Scientist: The target is a ubiquitin-like protease family profile domain-containing protein from Pseudogymnoascus, possibly just one domain of it.

Target sequence: MSHSAPNGRIAMIGTMDSIRPNHLESLAAFTTIFIPVKIKDSHWALAVLHPGSLGQQGRSEVYDSHERWATKTMTTKNVFDLLKYRLGNAYSPMDWTVTEQQCSQPQQHDADSALYVLANAKSIVLNLGMIRVDTHRIRTRLRWQFAEELVKQYIVVTF

Starting minibinder: NTPPADVYTPQGLRNLKREEADLIAQIAEIEKRGNPAEMDEYEELLEDLEPTRDAIKEVEKALQ

Modelled complex:
């Protein structure tokens, strides 16, 4: 689902099959692109692309609630494999840089990394602080809120 | 090819190998104890091992 934000155009890439080459050949039309990446059956991470303006490098970042090097590495690989696939001959690794800092709140004992993907994406879209999802009450509230947003196709302006 | 990133460095490779060694050690300890109550943790560690080894291969290729 793609929505315009107050500060530019945002795209969220869902399944790879719904996105064709050349539909993304000019990523500069978007300020922010969200790419959820599945690393293993029980873990998701969020990649965020900030395409560059004319003559500027784009920026890629990874938000991983488990903060593992393997996840950061494989998420970065998967994202740039996707870009190469979608852009073809227009792809150049020199057009991109990867941000060293990541601001996801760490996940402790709950393996619901998909909830962190959604919460992190929402924080970025709405320019809100990143939140810690560490109690049953907060996890339950966010799951219902995100389910309602999906069904009604509406975004609550806060958490 | 991927762009320059802190993961595609000699230090990134060392960090990945440390993560792999930690996983292998934890798996070995669970296998030694043989406690059925640890089966879920054991399976999770096994699932983590493959992406970690894949990441090591990717970084080794990038550093050559």
């Amino acid at each position: 689902m793609s929505h315009s934000a107050p500060n530019g155009r945002i795209a969220m890439i869902g399944t790879m099959d719904s996105i064709r080459p050349n539909h993304l050949e000019s990523l500069a039309a978007f300020t922010t692109i969200f790419i959820p990446v599945k690393i293993k059956d029980s873990h998701w991470a969020l990649a965020v692309l900030h395409p560059g303006s004319l003559g500027q490098q784009g920026r890629s970042e990874v938000y991983d609630s488990h903060e593992r090097w393997a996840t950061k590495t494989m998420t970065t690989k998967n994202v740039f494999d996707l870009l190469k696939y979608r852009l073809g001959n227009a792809y150049s690794p020199m057009d991109w840089t990867v941000t060293e800092q990541q601001c996801s709140q760490p996940q402790q004992h709950d393996a619901d990394s998909a909830l962190y993907v959604l919460a992190n994406a929402k924080s970025i879209v709405l320019n809100l602080g990143m939140i810690r999802v560490d109690t049953h009450r907060i996890r339950t509230r966010l799951r219902w809120q995100f389910a309602e947003e999906l069904v009604k196709q509406y975004i609550v302006v806060t958490f | 090819n991927t762009p320059p990133a802190d993961v595609y460095t000699p230090q990134g490779l060392r960090n990945l190998k440390r993560e792999e060694a930690d996983l292998i050690a934890q798996i070995a300890e669970i296998e030694k104890r043989g406690n059925p109550a640890e089966m879920d943790e054991y399976e999770e560690l096994l699932e983590d091992l493959e992406p970690t080894r894949d990441a090591i291969k990717e970084v080794e290729k990038a550093l050559q």

All structures and binding changes here are computed predictions, not laboratory measurements.

The first mutant has asparagine in place of the binder's Asp6, which touches the target's Trp69 and pairs with Lys72, and arginine in place of Glu19, which touches Arg68 and hydrogen-bonds to the backbone of Trp69 and Ala70. Does that impair binding?

Colleague: Yes, predicted binding is severely impaired, and no reliable pose emerges. Both swaps remove an acid near a positive target residue, a plausible cost. The starting design remains the baseline, our best so far.

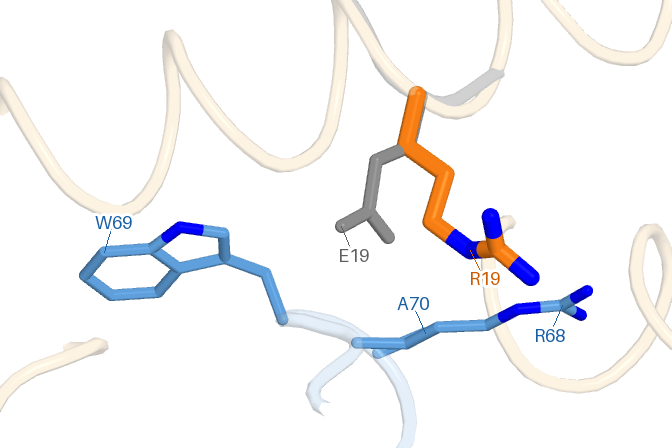
Arginine in place of Glu19, overlaid on the baseline pose near Arg68, Trp69 and Ala70, with old side chain gray, new orange and target blue. These views use one predicted model apiece and draw its polar contacts as dashes; the description keeps to bonds found in a majority of the models.

Scientist: The binder's Asn1 hydrogen-bonds through its backbone to the target's Tyr91, and Glu58 rests against Lys77. Do tyrosine in place of Asn1 and aspartate in place of Glu58 make a better or worse binder?

Colleague: A far worse one, by prediction, with no dependable placement. Aspartate keeps the charge but may be too short for Lys77.

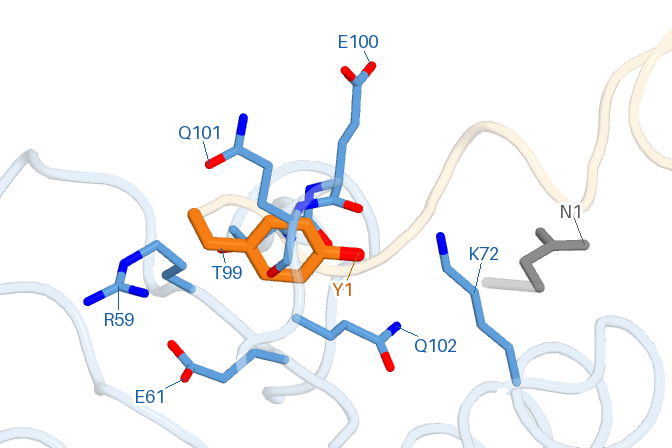
Tyrosine in place of Asn1, overlaid with the target's Arg59, Glu61, Lys72 and Thr99 to Gln102.

Scientist: How would valine in place of Thr2, which grazes the target's Tyr91 and Pro93, and glutamine in place of Leu16, which lies against Trp69 and Ala70, change the interaction?

Colleague: They are predicted to weaken it greatly, leaving the pose uncertain. A polar amide probably covers that hydrophobic patch less well than leucine.

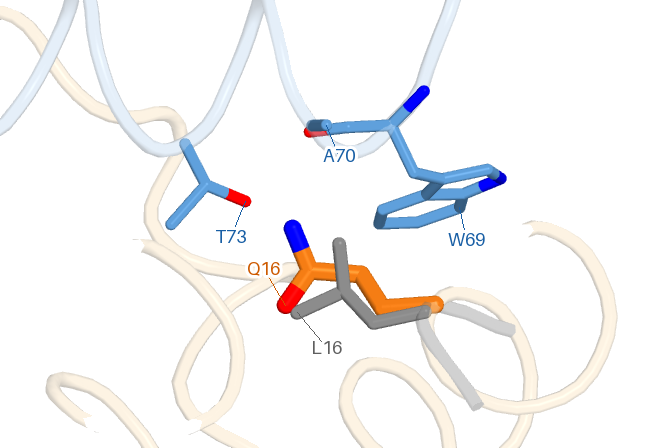
Glutamine in place of Leu16, overlaid near the target's Trp69, Ala70 and Thr73.

Scientist: The binder's loop residue Val7 contacts the target's Trp69, Lys72 and Thr73, while Asp54, in its second helix, touches Met74. Are glutamine in place of Val7 and valine in place of Asp54 favourable?

Colleague: No, they are computed to be very unfavourable, with no convincing complex. Glutamine may fit worse than compact valine, and valine is a poor helix former at 54.

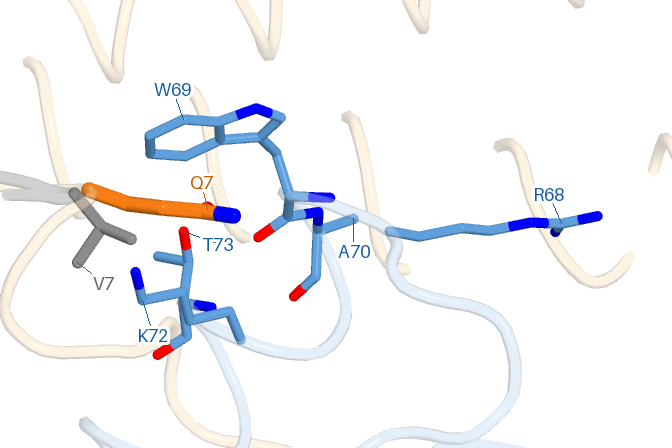
Glutamine in place of Val7, overlaid near the target's Trp69, Lys72 and Thr73.

Scientist: What affinity change is expected from arginine in place of Pro51, which touches the target's Ile39, with glutamine in place of Glu58, beside Lys77?

Colleague: A large predicted decrease, and the pose is unresolved. Both swaps make the binder more positive near target lysines, Lys40 and Lys77, which may be unwelcome.

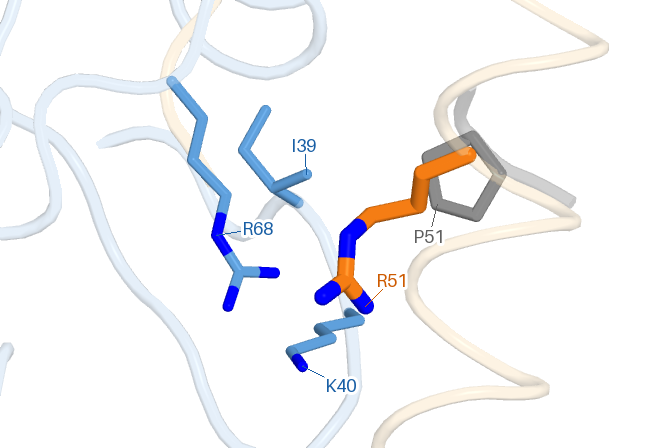
Arginine in place of Pro51, overlaid near the target's Ile39, Lys40 and Arg68.

Scientist: Back to the binder residues at the target's Trp69 and Met74. Do tyrosine in place of Val7 and glutamate in place of Asp54 bind more strongly than the baseline?

Colleague: No, modelled binding weakens sharply, without a trustworthy pose. Both side chains grow, so crowding is possible, but neither can be singled out.

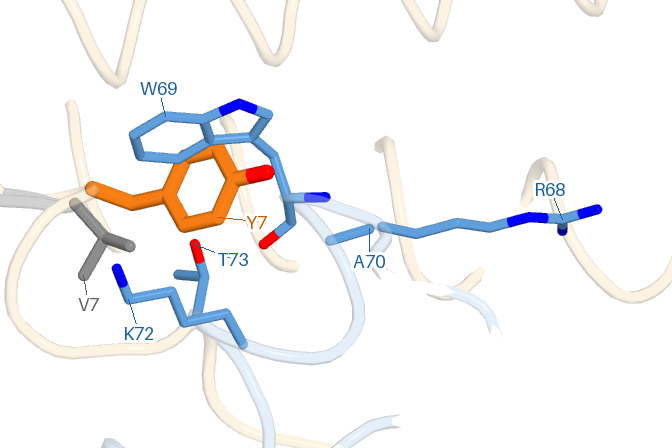
Tyrosine in place of Val7, overlaid near the target's Trp69, Lys72 and Thr73.

Scientist: The binder's Pro3 sits against the target's Phe80 and Trp96. Does tyrosine in place of Pro3, with glutamine in place of the backbone-binding Glu19, impair binding?

Colleague: Yes, heavily in the prediction, which settles on no pose. The target's Trp69 and Ala70 begin a helix, where exposed backbone NH groups generally favour a negative partner. Neutral glutamine may serve less well.

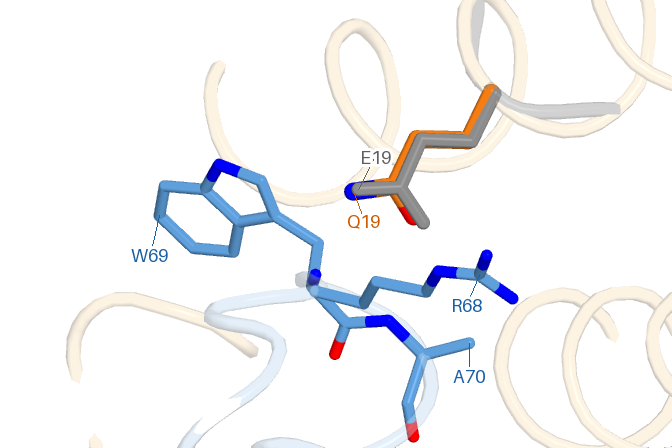
Glutamine in place of Glu19, overlaid near the target's Arg68, Trp69 and Ala70.

Scientist: Next come methionine in place of Tyr8, which skims the target's Thr73, Thr76 and Lys77, and proline in place of Asp48, which forms salt bridges with Lys40 and Arg68. Better or worse?

Colleague: Much worse, as modelled, with no clear docking position. Proline cannot make those salt bridges and may distort the binder's second helix.

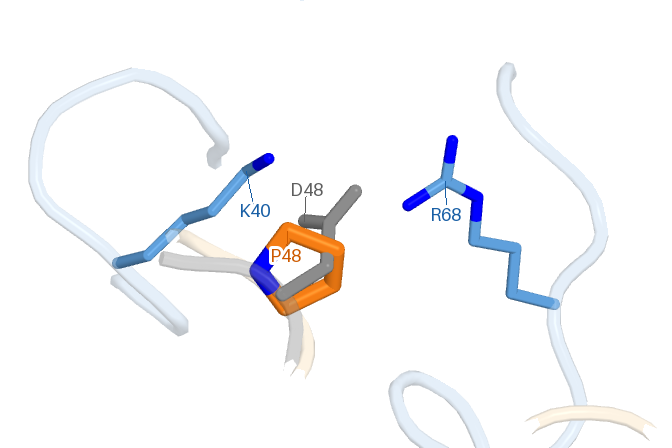
Proline in place of Asp48, overlaid near the target's Lys40 and Arg68.

Scientist: How would tyrosine in place of Thr2 and asparagine in place of Tyr8 change the interaction? Both original residues only brush the target.

Colleague: It is expected to become far weaker, and the pose is unreliable. Such light contacts don't explain the loss.

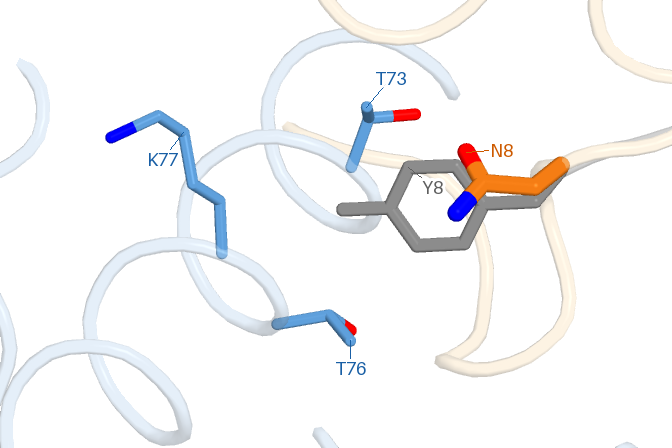
Asparagine in place of Tyr8, overlaid near the target's Thr73, Thr76 and Lys77.

Scientist: Is it favourable to put glutamate in place of Ala5, which touches the target's Val98, and asparagine in place of Glu58, at Lys77?

Colleague: No, the prediction is strongly unfavourable, with no settled arrangement. Position 58 may need both length and charge, though a charge beside the target's Val98 could also hurt.

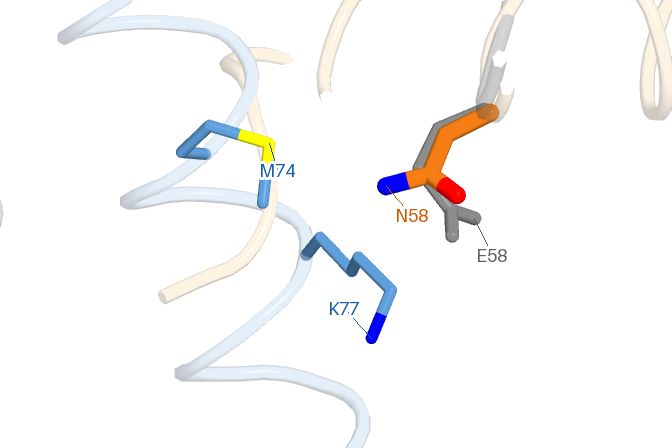
Asparagine in place of Glu58, overlaid near the target's Met74 and Lys77.

Scientist: What about affinity with valine in place of Pro3, at the target's Phe80 and Trp96, and proline in place of Glu19, at Arg68 through Ala70?

Colleague: A steep drop is expected, with no credible pose. Proline lacks glutamate's hydrogen-bonding side chain and may bend the binder's first helix. The baseline is still the starting design.

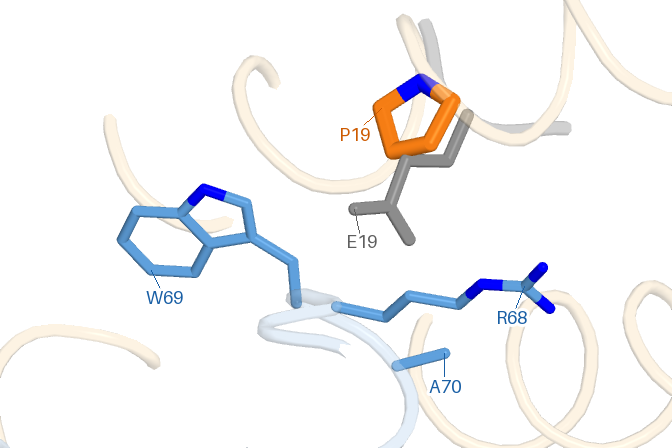
Proline in place of Glu19, overlaid near the target's Arg68, Trp69 and Ala70.

Scientist: Take tyrosine in place of Glu41, which has no consistent target contact, and isoleucine in place of Pro51, at the target's Ile39. Does stronger binding result?

Colleague: Yes, much stronger predicted binding, and both swaps enter the baseline. Ile51 touches the target's Ile39 and Lys40, while Tyr41 finds no steady partner. The binder's opening loop also shifts: Thr2 meets the target's Lys84 and hydrogen-bonds through its backbone to Tyr91, Pro4 reaches Phe80, and Val7 leaves Trp69, Lys72 and Thr73. Isoleucine plausibly adds hydrophobic contact and regularises the helix, although Tyr41 could contribute.

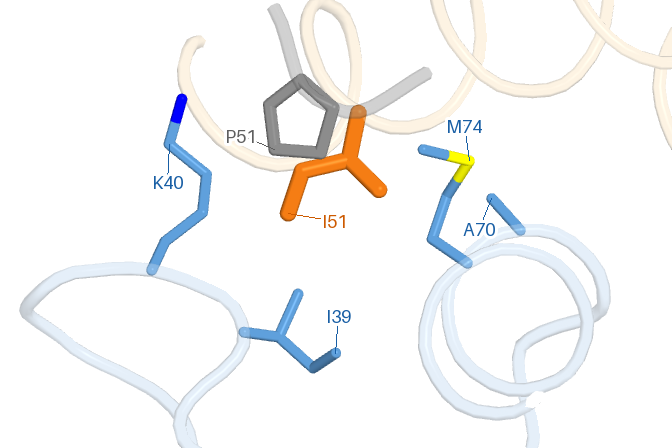
Isoleucine in place of Pro51, with the target's Ile39, Lys40, Ala70 and Met74.

Scientist: The binder's Asp48 now pairs with the target's Arg68, and Ile51 touches Ile39 and Lys40. Do arginine in place of Asp48 and aspartate in place of Ile51 impair binding?

Colleague: Yes, drastically in the model, which cannot place the binder with confidence. Arg48 would face a like charge, and Asp51 would put a charge against the target's oily Ile39. Neither is kept.

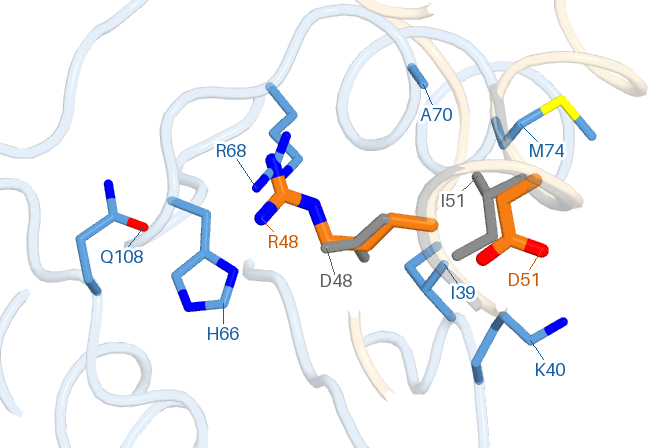
Aspartate in place of Ile51 and arginine in place of Asp48, overlaid near the target's Ile39, Lys40 and Arg68.

Scientist: Is the binder better or worse with serine in place of Glu19, still bonded to the target's backbone, and glutamate in place of Leu45, which has no regular target contact?

Colleague: Far worse, the prediction says, with a doubtful pose. Serine lacks glutamate's reach and charge, and losing leucine might unsettle the binder's own fold.

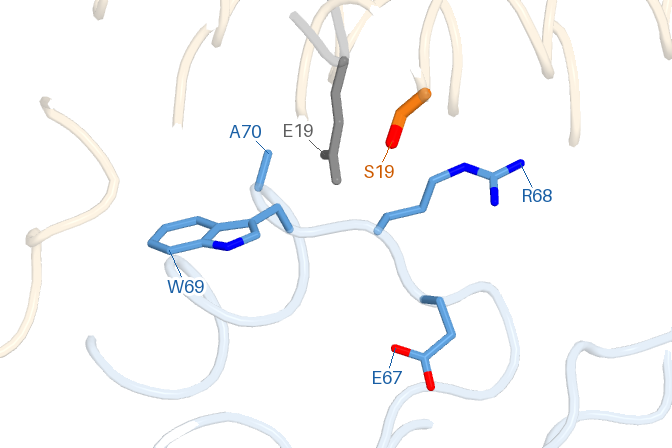
Serine in place of Glu19, with the target's Glu67, Arg68, Trp69 and Ala70.

Scientist: How would threonine in place of Leu16, on the target's Trp69 and Ala70, and tryptophan in place of Ala55, against Ala70, Thr73 and Met74, alter things?

Colleague: Computed binding would weaken greatly, and no firm pose appears. Threonine offers less hydrophobic surface, while tryptophan probably overfills the space where alanine fits.

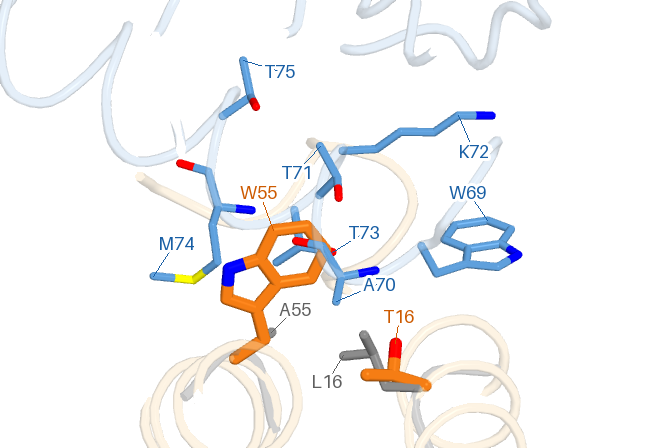
Tryptophan in place of Ala55 and threonine in place of Leu16, overlaid near the target's Trp69 to Thr75.

Scientist: Are arginine in place of Glu47, which touches the target's Lys40, and glutamate in place of Asp48, paired with Arg68, favourable?

Colleague: No, markedly unfavourable by prediction. Arg47 touches the target's Ser42, and Glu48 keeps the Arg68 salt bridge while hydrogen-bonding to His66. The binder's opening loop shifts too, with Asn1 replacing Thr2 at the target's Lys84. These contacts don't clearly explain the loss, though a positive charge near Lys40 may contribute.

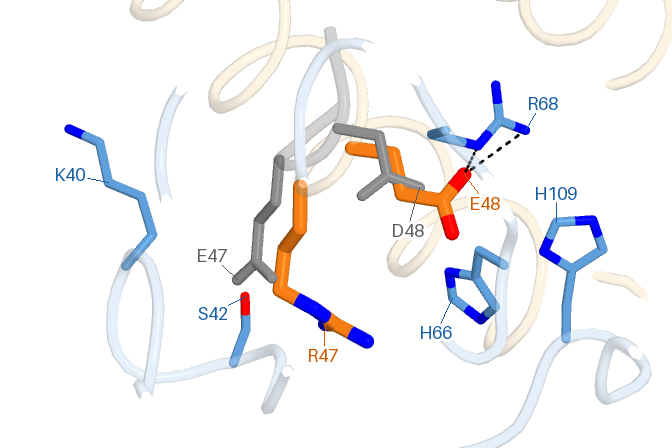
Glutamate in place of Asp48 and arginine in place of Glu47, with the target's Lys40, Ser42, His66 and Arg68.

Scientist: The binder's Pro4 nestles against the target's Phe80, Trp96 and Val98. What happens to affinity with aspartate in place of Pro4 and glutamine in place of Glu19, at Trp69 and Ala70?

Colleague: It is predicted to fall a long way, with no dependable pose. Aspartate likely suits that hydrophobic patch poorly, and the charge at 19 is lost again. The baseline stands.

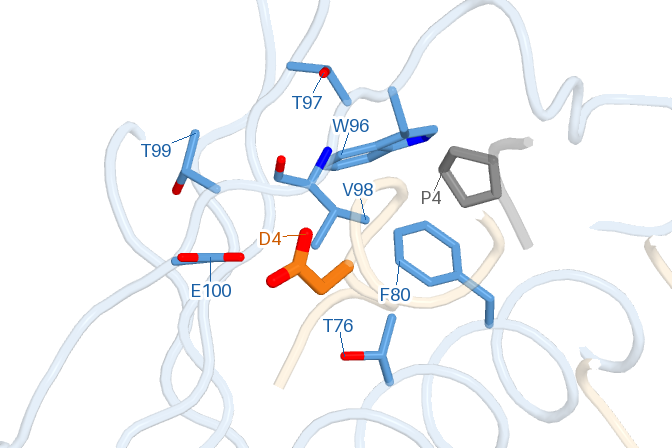
Aspartate in place of Pro4, overlaid near the target's Phe80, Trp96 and Val98.

Scientist: Consider lysine in place of Glu43, which has no lasting target contact, and aspartate in place of Glu44, which touches the target's like-charged Asp110. Is binding stronger than the baseline's?

Colleague: Yes, predicted binding is stronger, and both swaps are carried forward. Lys43 has no steady partner, and Asp44 only grazes the target's His109. The binder's Leu23 gains contact with the target's Arg68, and its Glu47 hydrogen-bonds to the backbone of Asp41 and Ser42. The shorter acid may ease repulsion from Asp110, though lysine's charge could also help.

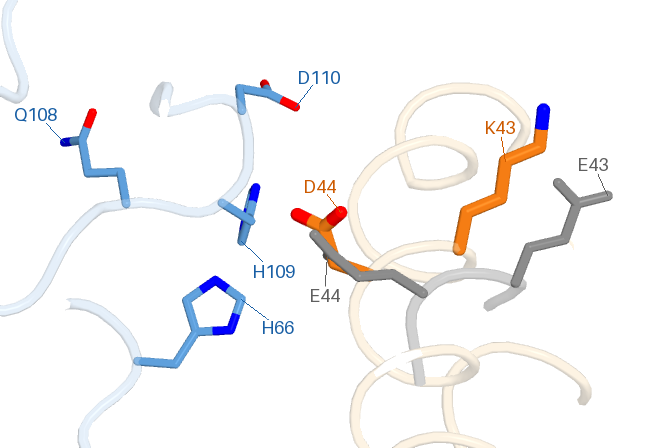
Aspartate in place of Glu44 and lysine in place of Glu43, with the target's His66, Gln108, His109 and Asp110.

Scientist: Does tyrosine in place of Met39, which makes no steady target contact, impair binding when combined with proline in place of Ile51, now touching the target's Ile39, Lys40 and Ala70?

Colleague: Yes, predicted binding suffers badly and the pose becomes uncertain. That fits isoleucine mattering at 51, but Tyr39 could share responsibility. The baseline holds.

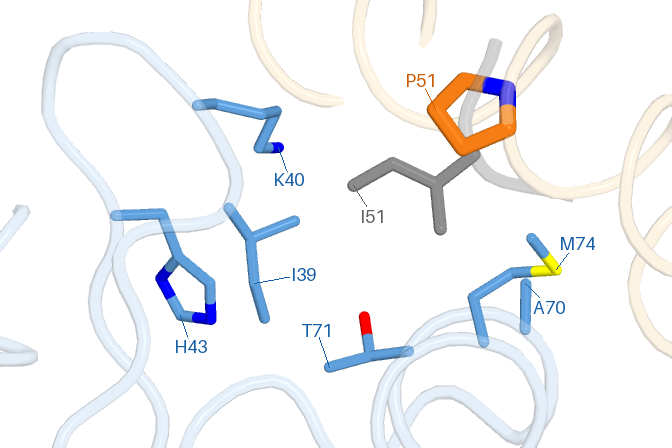
Proline in place of Ile51, with the target's Ile39, Lys40, Ala70 and Met74.

Scientist: Which design is best overall, and what does this target want?

Colleague: The one carrying Tyr41, Lys43, Asp44 and Ile51, with a confidently modelled interface and far better predicted binding than the start.

Final sequence: NTPPADVYTPQGLRNLKREEADLIAQIAEIEKRGNPAEMDYYKDLLEDLEITRDAIKEVEKALQ

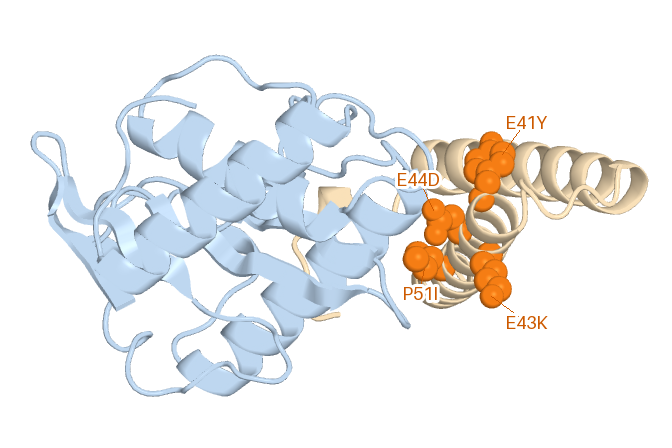
The final complex, with the target pale blue, the binder pale orange and side chains that differ from the start as orange spheres.

Colleague: Every mutant combines swaps, so individual preferences are inferences. The predictions favour hydrophobic binder residues on the target's nonpolar patches: Pro3 and Pro4 at Phe80, with Pro4 also reaching Trp96 and Val98; Leu16 on Trp69 and Ala70; and Ile51 against Ile39, Lys40 and Ala70. Position 55 appears to need something small, like alanine, against the target's Ala70, Thr73 and Met74.

They also favour precisely placed binder acids: Glu19 at the target's Trp69 and Ala70 backbone, Glu47 at Asp41 and Ser42, Asp48 at His66 and Arg68, Asp54 at Lys40, and Glu58 beside Lys77. They argue against replacing Glu19, adding positive charge near the target's Lys40 or Arg68, reaching a long acid toward Asp110, putting polar groups on the hydrophobic patches, or placing proline within the binder's helices.